# A nanobody against Verrucomicrobiota DnaJ

The surface this nanobody covered on the Verrucomicrobiota chaperone DnaJ was made of helices and adjoining loops, with hydrophobic patches among polar and acidic side chains. All structures and effects on binding described here were computed, and none was tested experimentally.

Target sequence: MRSEIFRERVAKDPHNTLFRYSLGQALFDEKAYADAQEHLELCVNSRDDWMMPRILLGKVLLETGDTAAAKPILEDALQLAVVQHHDDPAAELRSILEDLN

Starting nanobody: QVQLQESGGGLVQAGGSLRLSCTTSGRDSDLLSMSWFRQAPGEEREFVGAILIYYGLAYYADSVKGRFTISRDNAKNTFYLQMNSLKTEDTAVYYCAAAKRYFRVRRAPNYDYWGQGTQVTVSS

Here is the predicted structure of the unmutated complex.
């Protein structure tokens, strides 16, 4: 499984946030949401300006039914998408957030 | 219940150093994150840095990265904030905070337990 490759890379270099993000993404794609959440939270916690792990963490929380936790992280992601000029992610996030209300 | 006590604040000249301490007591064995926040007069509370206790990973606000370091002494239930190369804009009340989770550790609502704060004043 792709997640096992990235888990090994993270074990050898635990401060490498790109490897950790790749692990979180692979776990998300494999529908291992509880495990994905752990690693995506670490990515979110590592930087306040990183949009992608916030989008994936929000989606994980929606998939596990925790809408109350998902909303603030998706709002953080939307703010980053706007400030960083990522028009397509911003449009997707606005749509997701409107559907949660 | 967890109780937090900051110490080590004071007056220091710009370019100087201070070390703050945060001692935990009570039922602190299940804490998962610990952080420092600061608040200057008329400003909102600002994230300074956090440590994820299980992972031993520390994160910092960009404004303090490279100057401030969080460390832990497990034997004394104490976390430290080492502040080097202090600037007048570092003047604030510094708070330690702790939580039993790792969710959005850069944001104040993550934290359930707060100290009363210690004043740091950096003079020019």
């Amino acid at each position: 499984m792709r997640s096992e490759i990235f888990r090994e890379r993270v074990a050898k270099d635990p401060h490498n946030t790109l490897f950790r993000y790749s692990l979180g993404q692979a776990l998300f794609d494999e529908k291992a949401y509880a495990d994905a959440q752990e690693h995506l939270e670490l990515c979110v916690n590592s930087r306040d300006d990183w949009m992608m792990p916030r989008i994936l963490l929000g989606k994980v929380l929606l998939e596990t039914g925790d809408t109350a936790a998902a909303k603030p992280i998706l709002e953080d992601a939307l703010q980053l998408a706007v400030v960083q000029h990522h028009d397509d992610p911003a449009a997707e996030l606005r749509s997701i957030l409107e559907d949660l209300n | 219940q967890v109780q937090l006590q900051e110490s080590g604040g004071g007056l220091v000249q710009a370019g100087g150093s201070l070390r703050l301490s945060c001692t935990t007591s009570g039922r602190d064995s299940d804490l998962l994150s610990m952080s420092w926040f600061r608040q200057a007069p008329g400003e909102e509370r600002e994230f300074v840095g956090a440590i994820l206790i299980y992972y031993g990973l520390a994160y910092y606000a960009d404004s303090v990265k490279g100057r401030f370091t969080i460390s832990r002494d497990n034997a004394k239930n104490t976390f430290y904030l080492q502040m080097n190369s202090l600037k007048t804009e570092d003047t604030a009340v510094y708070y330690c905070a702790a939580a039993k989770r790792y969710f959005r550790v850069r944001r104040a609502p993550n934290y359930d337990y707060w100290g009363q704060g210690t004043q740091v004043t950096v003079s020019s």

Numbering is sequential along each chain and follows no antibody scheme. Initially, the binder's CDR2 loop lay against target His15, Glu38, Leu42, Asn45 and Ser46, while CDR3 reached from target Asn45 to Ile73 and Asp76. Each step modified the best design so far, the incumbent.

## CDR2 and its CDR3 neighbours

Step 1, Y54K+P109E, came out behind in the prediction. Neither original residue had a steady target contact, and the variant could not be placed reliably, so contacts did not explain the loss.

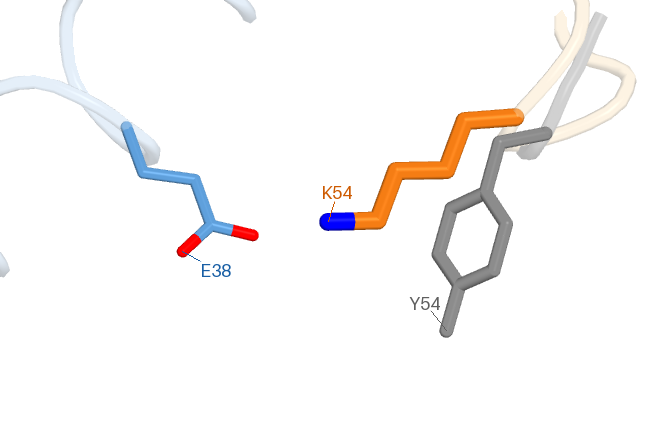
Y54K near target Glu38, with the old side chain gray, the new one orange and the target blue. Throughout, dashed lines are the polar contacts of just the one model drawn; the description keeps to bonds found in a majority of the models.

Step 2, L57V+R104Y, gave a poorer predicted binder. Binder Leu57 had rested against target His15, while binder Arg104 had touched target Ile73 and formed a salt bridge with Asp76. The variant's pose was uncertain, and either change could have been responsible.

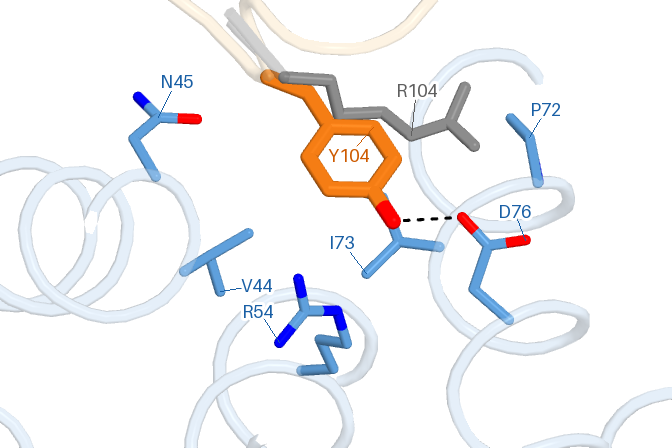
R104Y among target Val44, Asn45, Ile73 and Asp76.

In step 3, Y54K+A58T, the predicted effect was negative. Neither position had engaged the target steadily, and no dependable pose emerged. Lysine at binder position 54 had now appeared in two losses, though never alone.

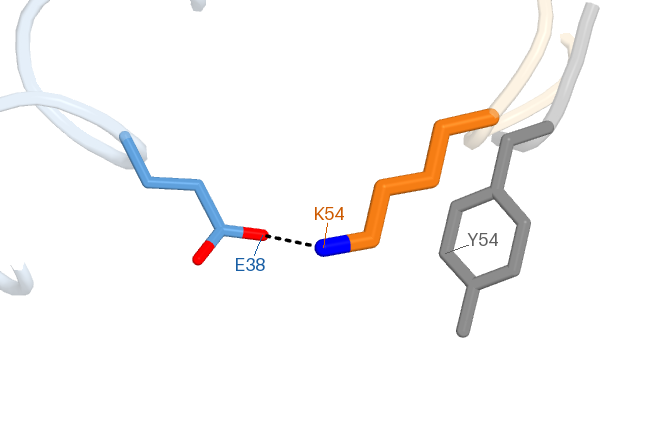
Y54K beside target Glu38.

Step 4, Y55F, was predicted to bind worse. Binder Tyr55 had lain against target Glu38 and Leu42, hydrogen-bonding to the glutamate. Removing just its hydroxyl left the pose unresolved, suggesting that this group helped position CDR2.

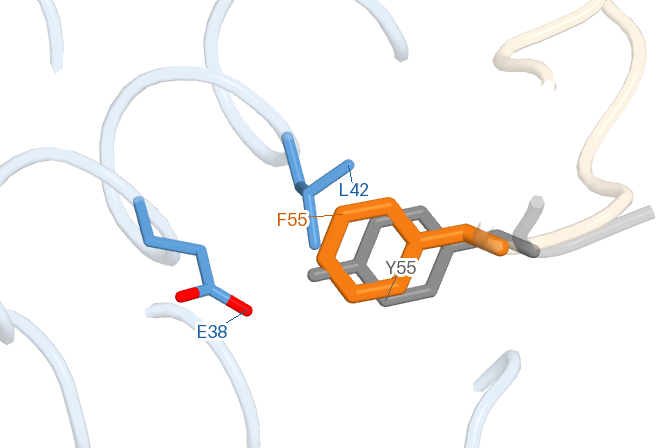
Y55F with target Glu38 and Leu42.

With step 5, L52V, the modelled interface improved. Binder Leu52 had only grazed target Leu42 and Asn45, whereas valine settled against Leu42. Binder Phe103 also exchanged target Ala69 for target Leu57. The shorter, branched side chain may have let the loops seat more closely. This variant became the incumbent.

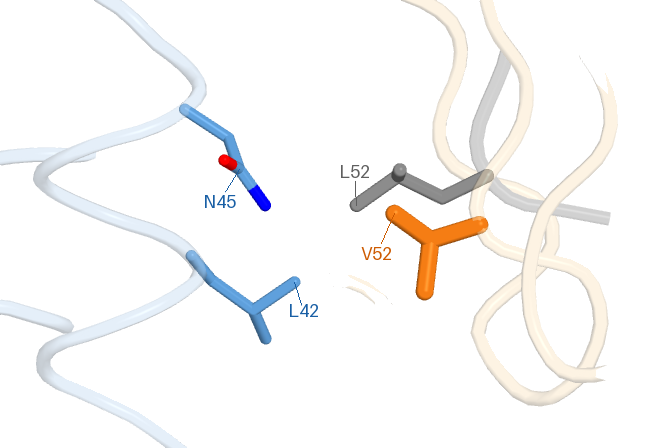
L52V facing target Leu42 and Asn45.

## The centre of the interface

Step 6, Y102Q+R104Y, came out ahead in the prediction and was kept. Binder Gln102 replaced tyrosine's packing against target Glu41 and Leu42 with a hydrogen bond to Glu41. Binder Tyr104 traded the salt bridge to target Asp76 for a hydrogen bond and covered Val44 and Ile73, plausibly suiting a hydrophobic patch with an acidic rim. Both positions retained backbone bonds to target Asn45. Neither change could be credited alone, and R104Y had been part of a loss in step 2.

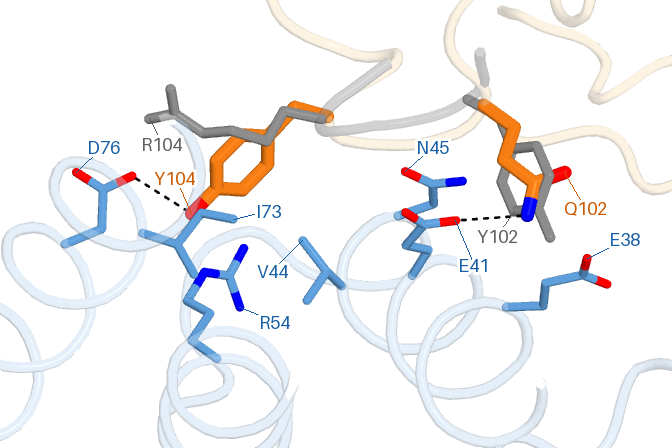
Y102Q+R104Y with target Glu41, Val44, Asn45, Ile73 and Asp76.

Step 7, F103G+Y104R, was predicted to bind far worse. It removed two binder rings: Phe103, which had touched target Glu41, Leu57 and Ile73, and Tyr104, which had covered target Val44 and Ile73. No reliable pose remained, perhaps reflecting lost packing and glycine's flexibility.

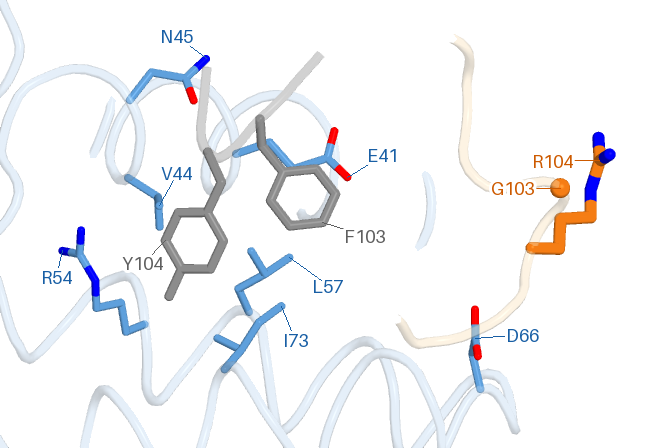
F103G+Y104R laid onto the earlier pose, near target Glu41, Val44, Leu57 and Ile73.

In step 8, Y55V+Y104L, the modelled interface deteriorated sharply. Binder Val55 still touched target Leu42 but could not hydrogen-bond to Glu38. Binder Leu104 kept only the backbone bond to target Asn45. These aliphatic residues apparently lacked the reach and polar tips of the tyrosines.

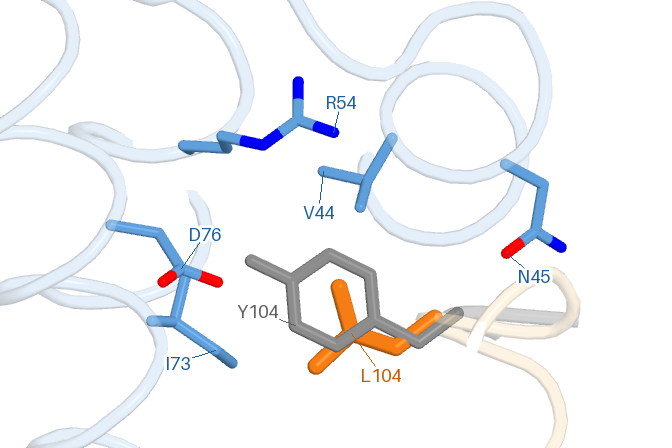
Y104L beside target Val44, Asn45, Ile73 and Asp76.

Step 9, V52M+R107S, had a strongly negative predicted effect. It replaced the compact valine against target Leu42 and removed binder Arg107's salt bridge to target Asp76. Crowding or lost charge pairing might have mattered, but the variant's placement was too uncertain to tell.

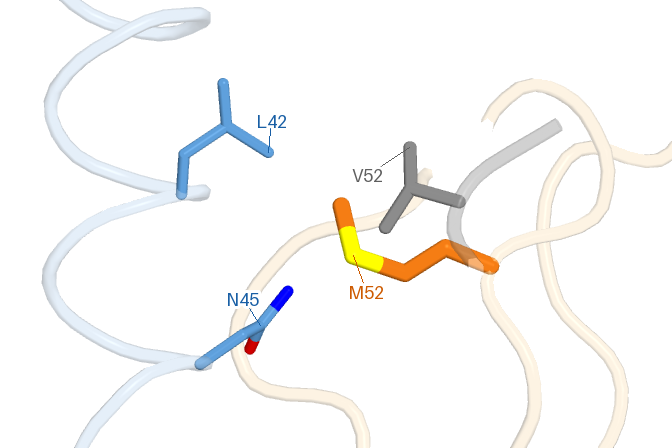
V52M near target Leu42 and Asn45.

## Around target Asn45 and the flanking loops

Step 10, Y59D+R106N, fell far behind in the prediction. Binder Tyr59 had covered target Asn45 and Ser46, and binder Arg106 had hydrogen-bonded to their backbone. The shorter replacements merely brushed target Asn45 and Asp48, respectively, and probably lacked the necessary reach.

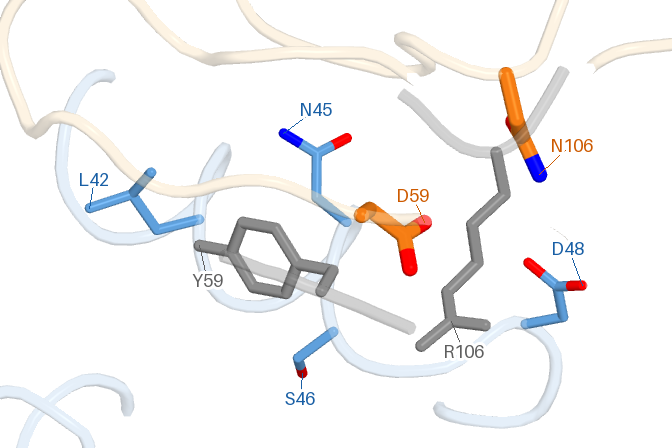
Y59D+R106N with target Asn45, Ser46 and Asp48.

Step 11, V105T+R106T, produced a much poorer predicted binder. Both original residues had hydrogen-bonded to target Asn45. In a shifted pose, the threonines lay by target Asp76 instead, with binder Thr106 hardly reaching it. The pair seemed to have cost this stretch of CDR3 its anchorage.

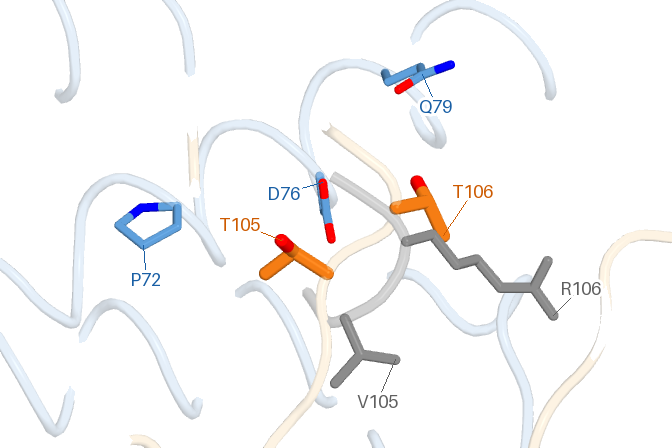
V105T+R106T near target Pro72, Asp76 and Gln79, with the old binder laid onto the new pose.

Step 12, V52L+L57Y, was predicted to bind worse. Binder Tyr57 kept leucine's contacts with target His15 and Leu42 and added hydrogen bonds to Arg20 and the Pro14 backbone. However, binder position 52 loosened from target Leu42. Undoing step 5 may have outweighed the new bonds.

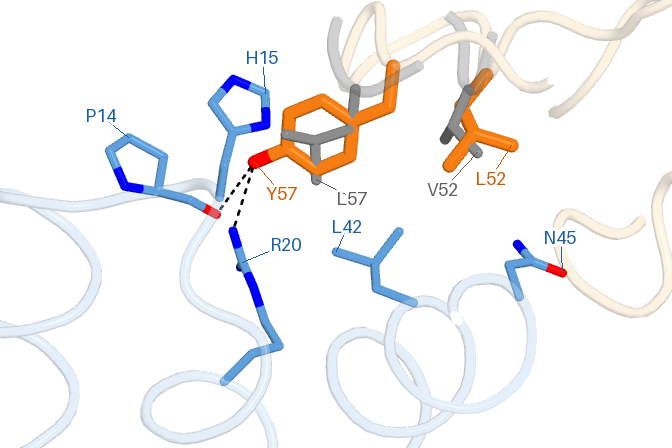
V52L+L57Y among target Pro14, His15, Arg20 and Leu42.

For step 13, Q102R+D112A, the predicted effect was negative. Binder Arg102 turned glutamine's hydrogen bond with target Glu41 into a salt bridge, while binder position 112 had no steady contact before or after. The contacts offered no explanation for the decline.

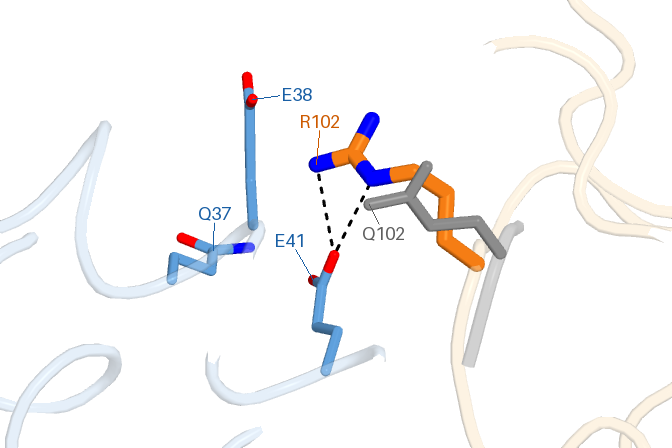
Q102R beside target Gln37, Glu38 and Glu41.

Step 14, Y55T+R106S, came out far behind in the prediction. Binder Tyr55 had hydrogen-bonded to target Glu38, and binder Arg106 to the backbone of target Asn45 and Ser46. Small hydroxyl residues probably could not span those gaps, although no trustworthy pose was available to show it.

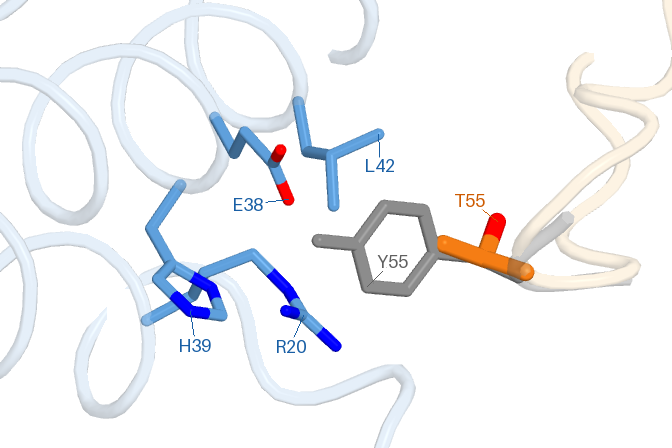
Y55T laid onto the earlier pose, near target Arg20, Glu38, His39 and Leu42.

## The Ser46 loop and the Asp76 helix of the target

With step 15, Y59H+R107L, the modelled interface deteriorated greatly. In a shifted pose, binder His59 hydrogen-bonded to the backbone of target Asn45 and touched Arg47 and Asp48 instead of Ser46. Binder Leu107 lay against target Ala69 and Pro72. These gains apparently did not offset the losses, which included the salt bridge to target Asp76.

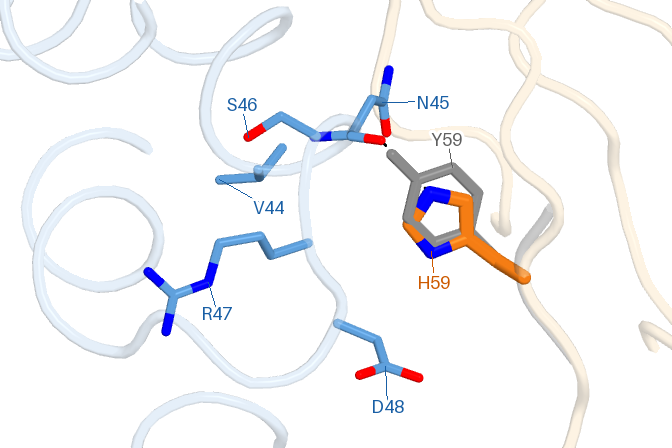
Y59H near target Asn45, Ser46, Arg47 and Asp48, with the old binder laid onto the new pose.

Step 16, V105T+R107K, was a far poorer predicted binder. Binder Val105 had sat against target Asn45, and binder Arg107 had paired with target Asp76. Although threonine preserved shape and lysine preserved charge, the pose became uncertain. Added polarity or the missing guanidinium group could have been the cause.

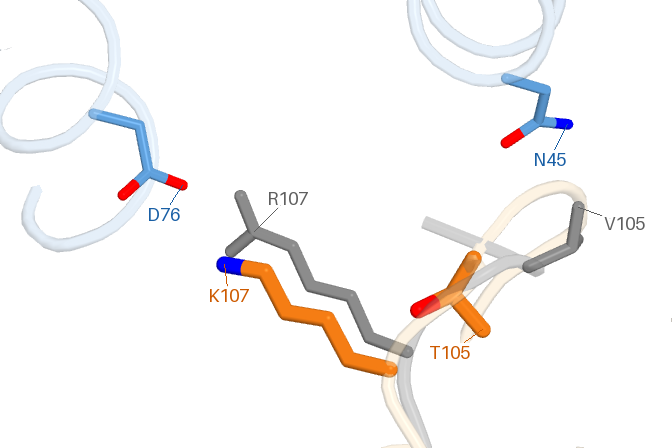
V105T+R107K laid onto the earlier pose, with target Asn45 and Asp76.

Step 17, Y59R+R107Y, was predicted to bind better and became the incumbent. Binder Arg59 replaced tyrosine's packing with a hydrogen bond to the backbone of target Ser46. Binder Tyr107 gave up the salt bridge but spread across target Ala68, Ala69 and Pro72, hydrogen-bonding to the Ala69 backbone. Those small side chains plausibly left room for a broad ring.

The pose shifted too. Binder Val52 moved from target Leu42 to Asn45, binder Tyr55 lost its bond to target Glu38, and binder Tyr54 engaged target Pro14.

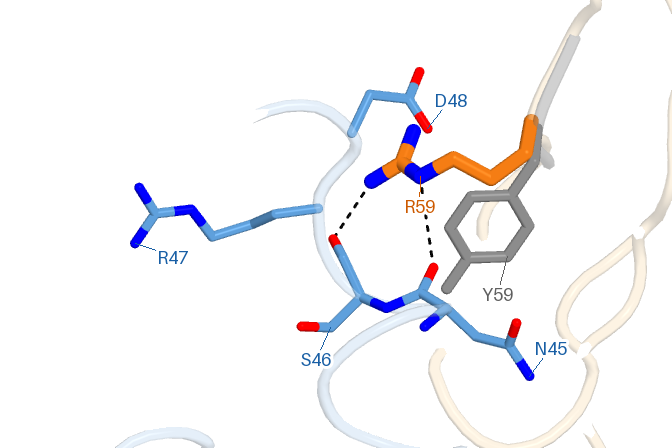
Y59R near target Asn45, Ser46, Arg47 and Asp48, with the old binder laid onto the new pose.

Step 18, A58T+R59Y, had a large negative predicted effect. Binder Tyr59 again covered target Asn45 and Ser46, without arginine's backbone bond. CDR2 moved back toward its earlier contacts, and binder Tyr54 left target Pro14. Since binder position 58 made no steady contact, Arg59 probably supported the newer pose, though an indirect effect of A58T remained possible.

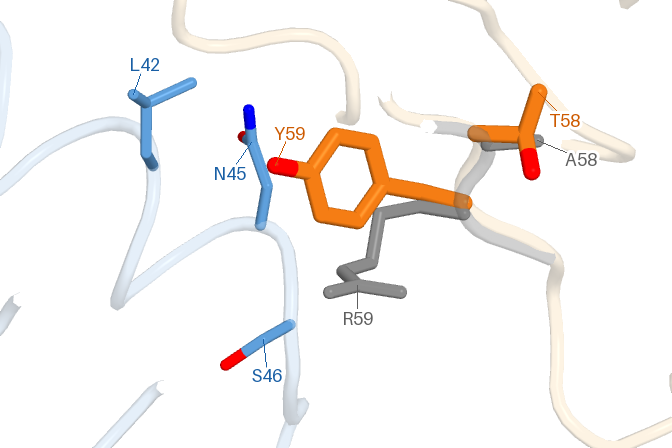
A58T+R59Y near target Leu42, Asn45 and Ser46, with the old binder laid onto the new pose.

## The whole interface

The best design came from step 17. It carried L52V+Y59R+Y102Q+R104Y+R107Y, had a confidently modelled interface, and was predicted to bind far better than the start.

Final sequence: QVQLQESGGGLVQAGGSLRLSCTTSGRDSDLLSMSWFRQAPGEEREFVGAIVIYYGLARYADSVKGRFTISRDNAKNTFYLQMNSLKTEDTAVYYCAAAKRQFYVRYAPNYDYWGQGTQVTVSS

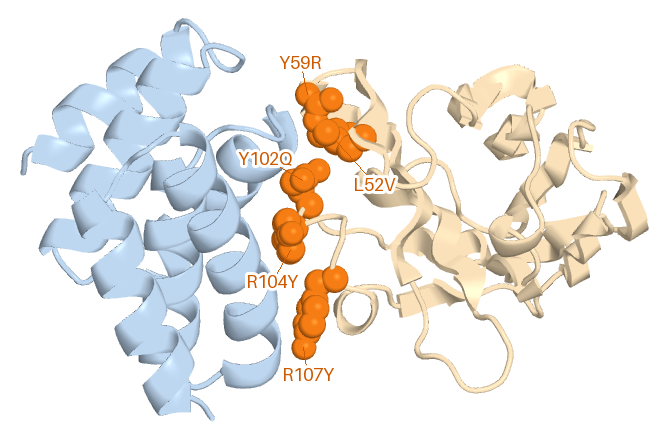
The final complex, with the target pale blue, the binder pale orange and side chains differing from the start as orange spheres.

The predictions favored a binder centred on target Asn45, held by backbone hydrogen bonds from binder Phe103 and Val105 and flanked by a compact Val52. Long, basic side chains suited the adjacent loop: binder Arg59 reached the target Ser46 backbone, while binder Arg106 and framework Lys65 paired with target Asp48.

Around that centre, the models favored tyrosines. Binder Tyr104 met target Val44, Ile73 and Asp76, and binder Tyr107 covered target Ala68, Ala69 and Pro72. Binder Tyr54 hydrogen-bonded to target Pro14, His15 and Arg20, and joined binder Tyr55 and Gln102 against target Leu42.

The predictions argued against leucine at binder position 52 and phenylalanine at 55, each compared in isolation. Paired changes also cautioned against removing the rings at 103 and 104, placing threonine at 105 or shortening Arg106. Positions 59 and 107 were favored as an arginine and tyrosine pair, in a pose that also drew CDR2 onto the target's Pro14 loop.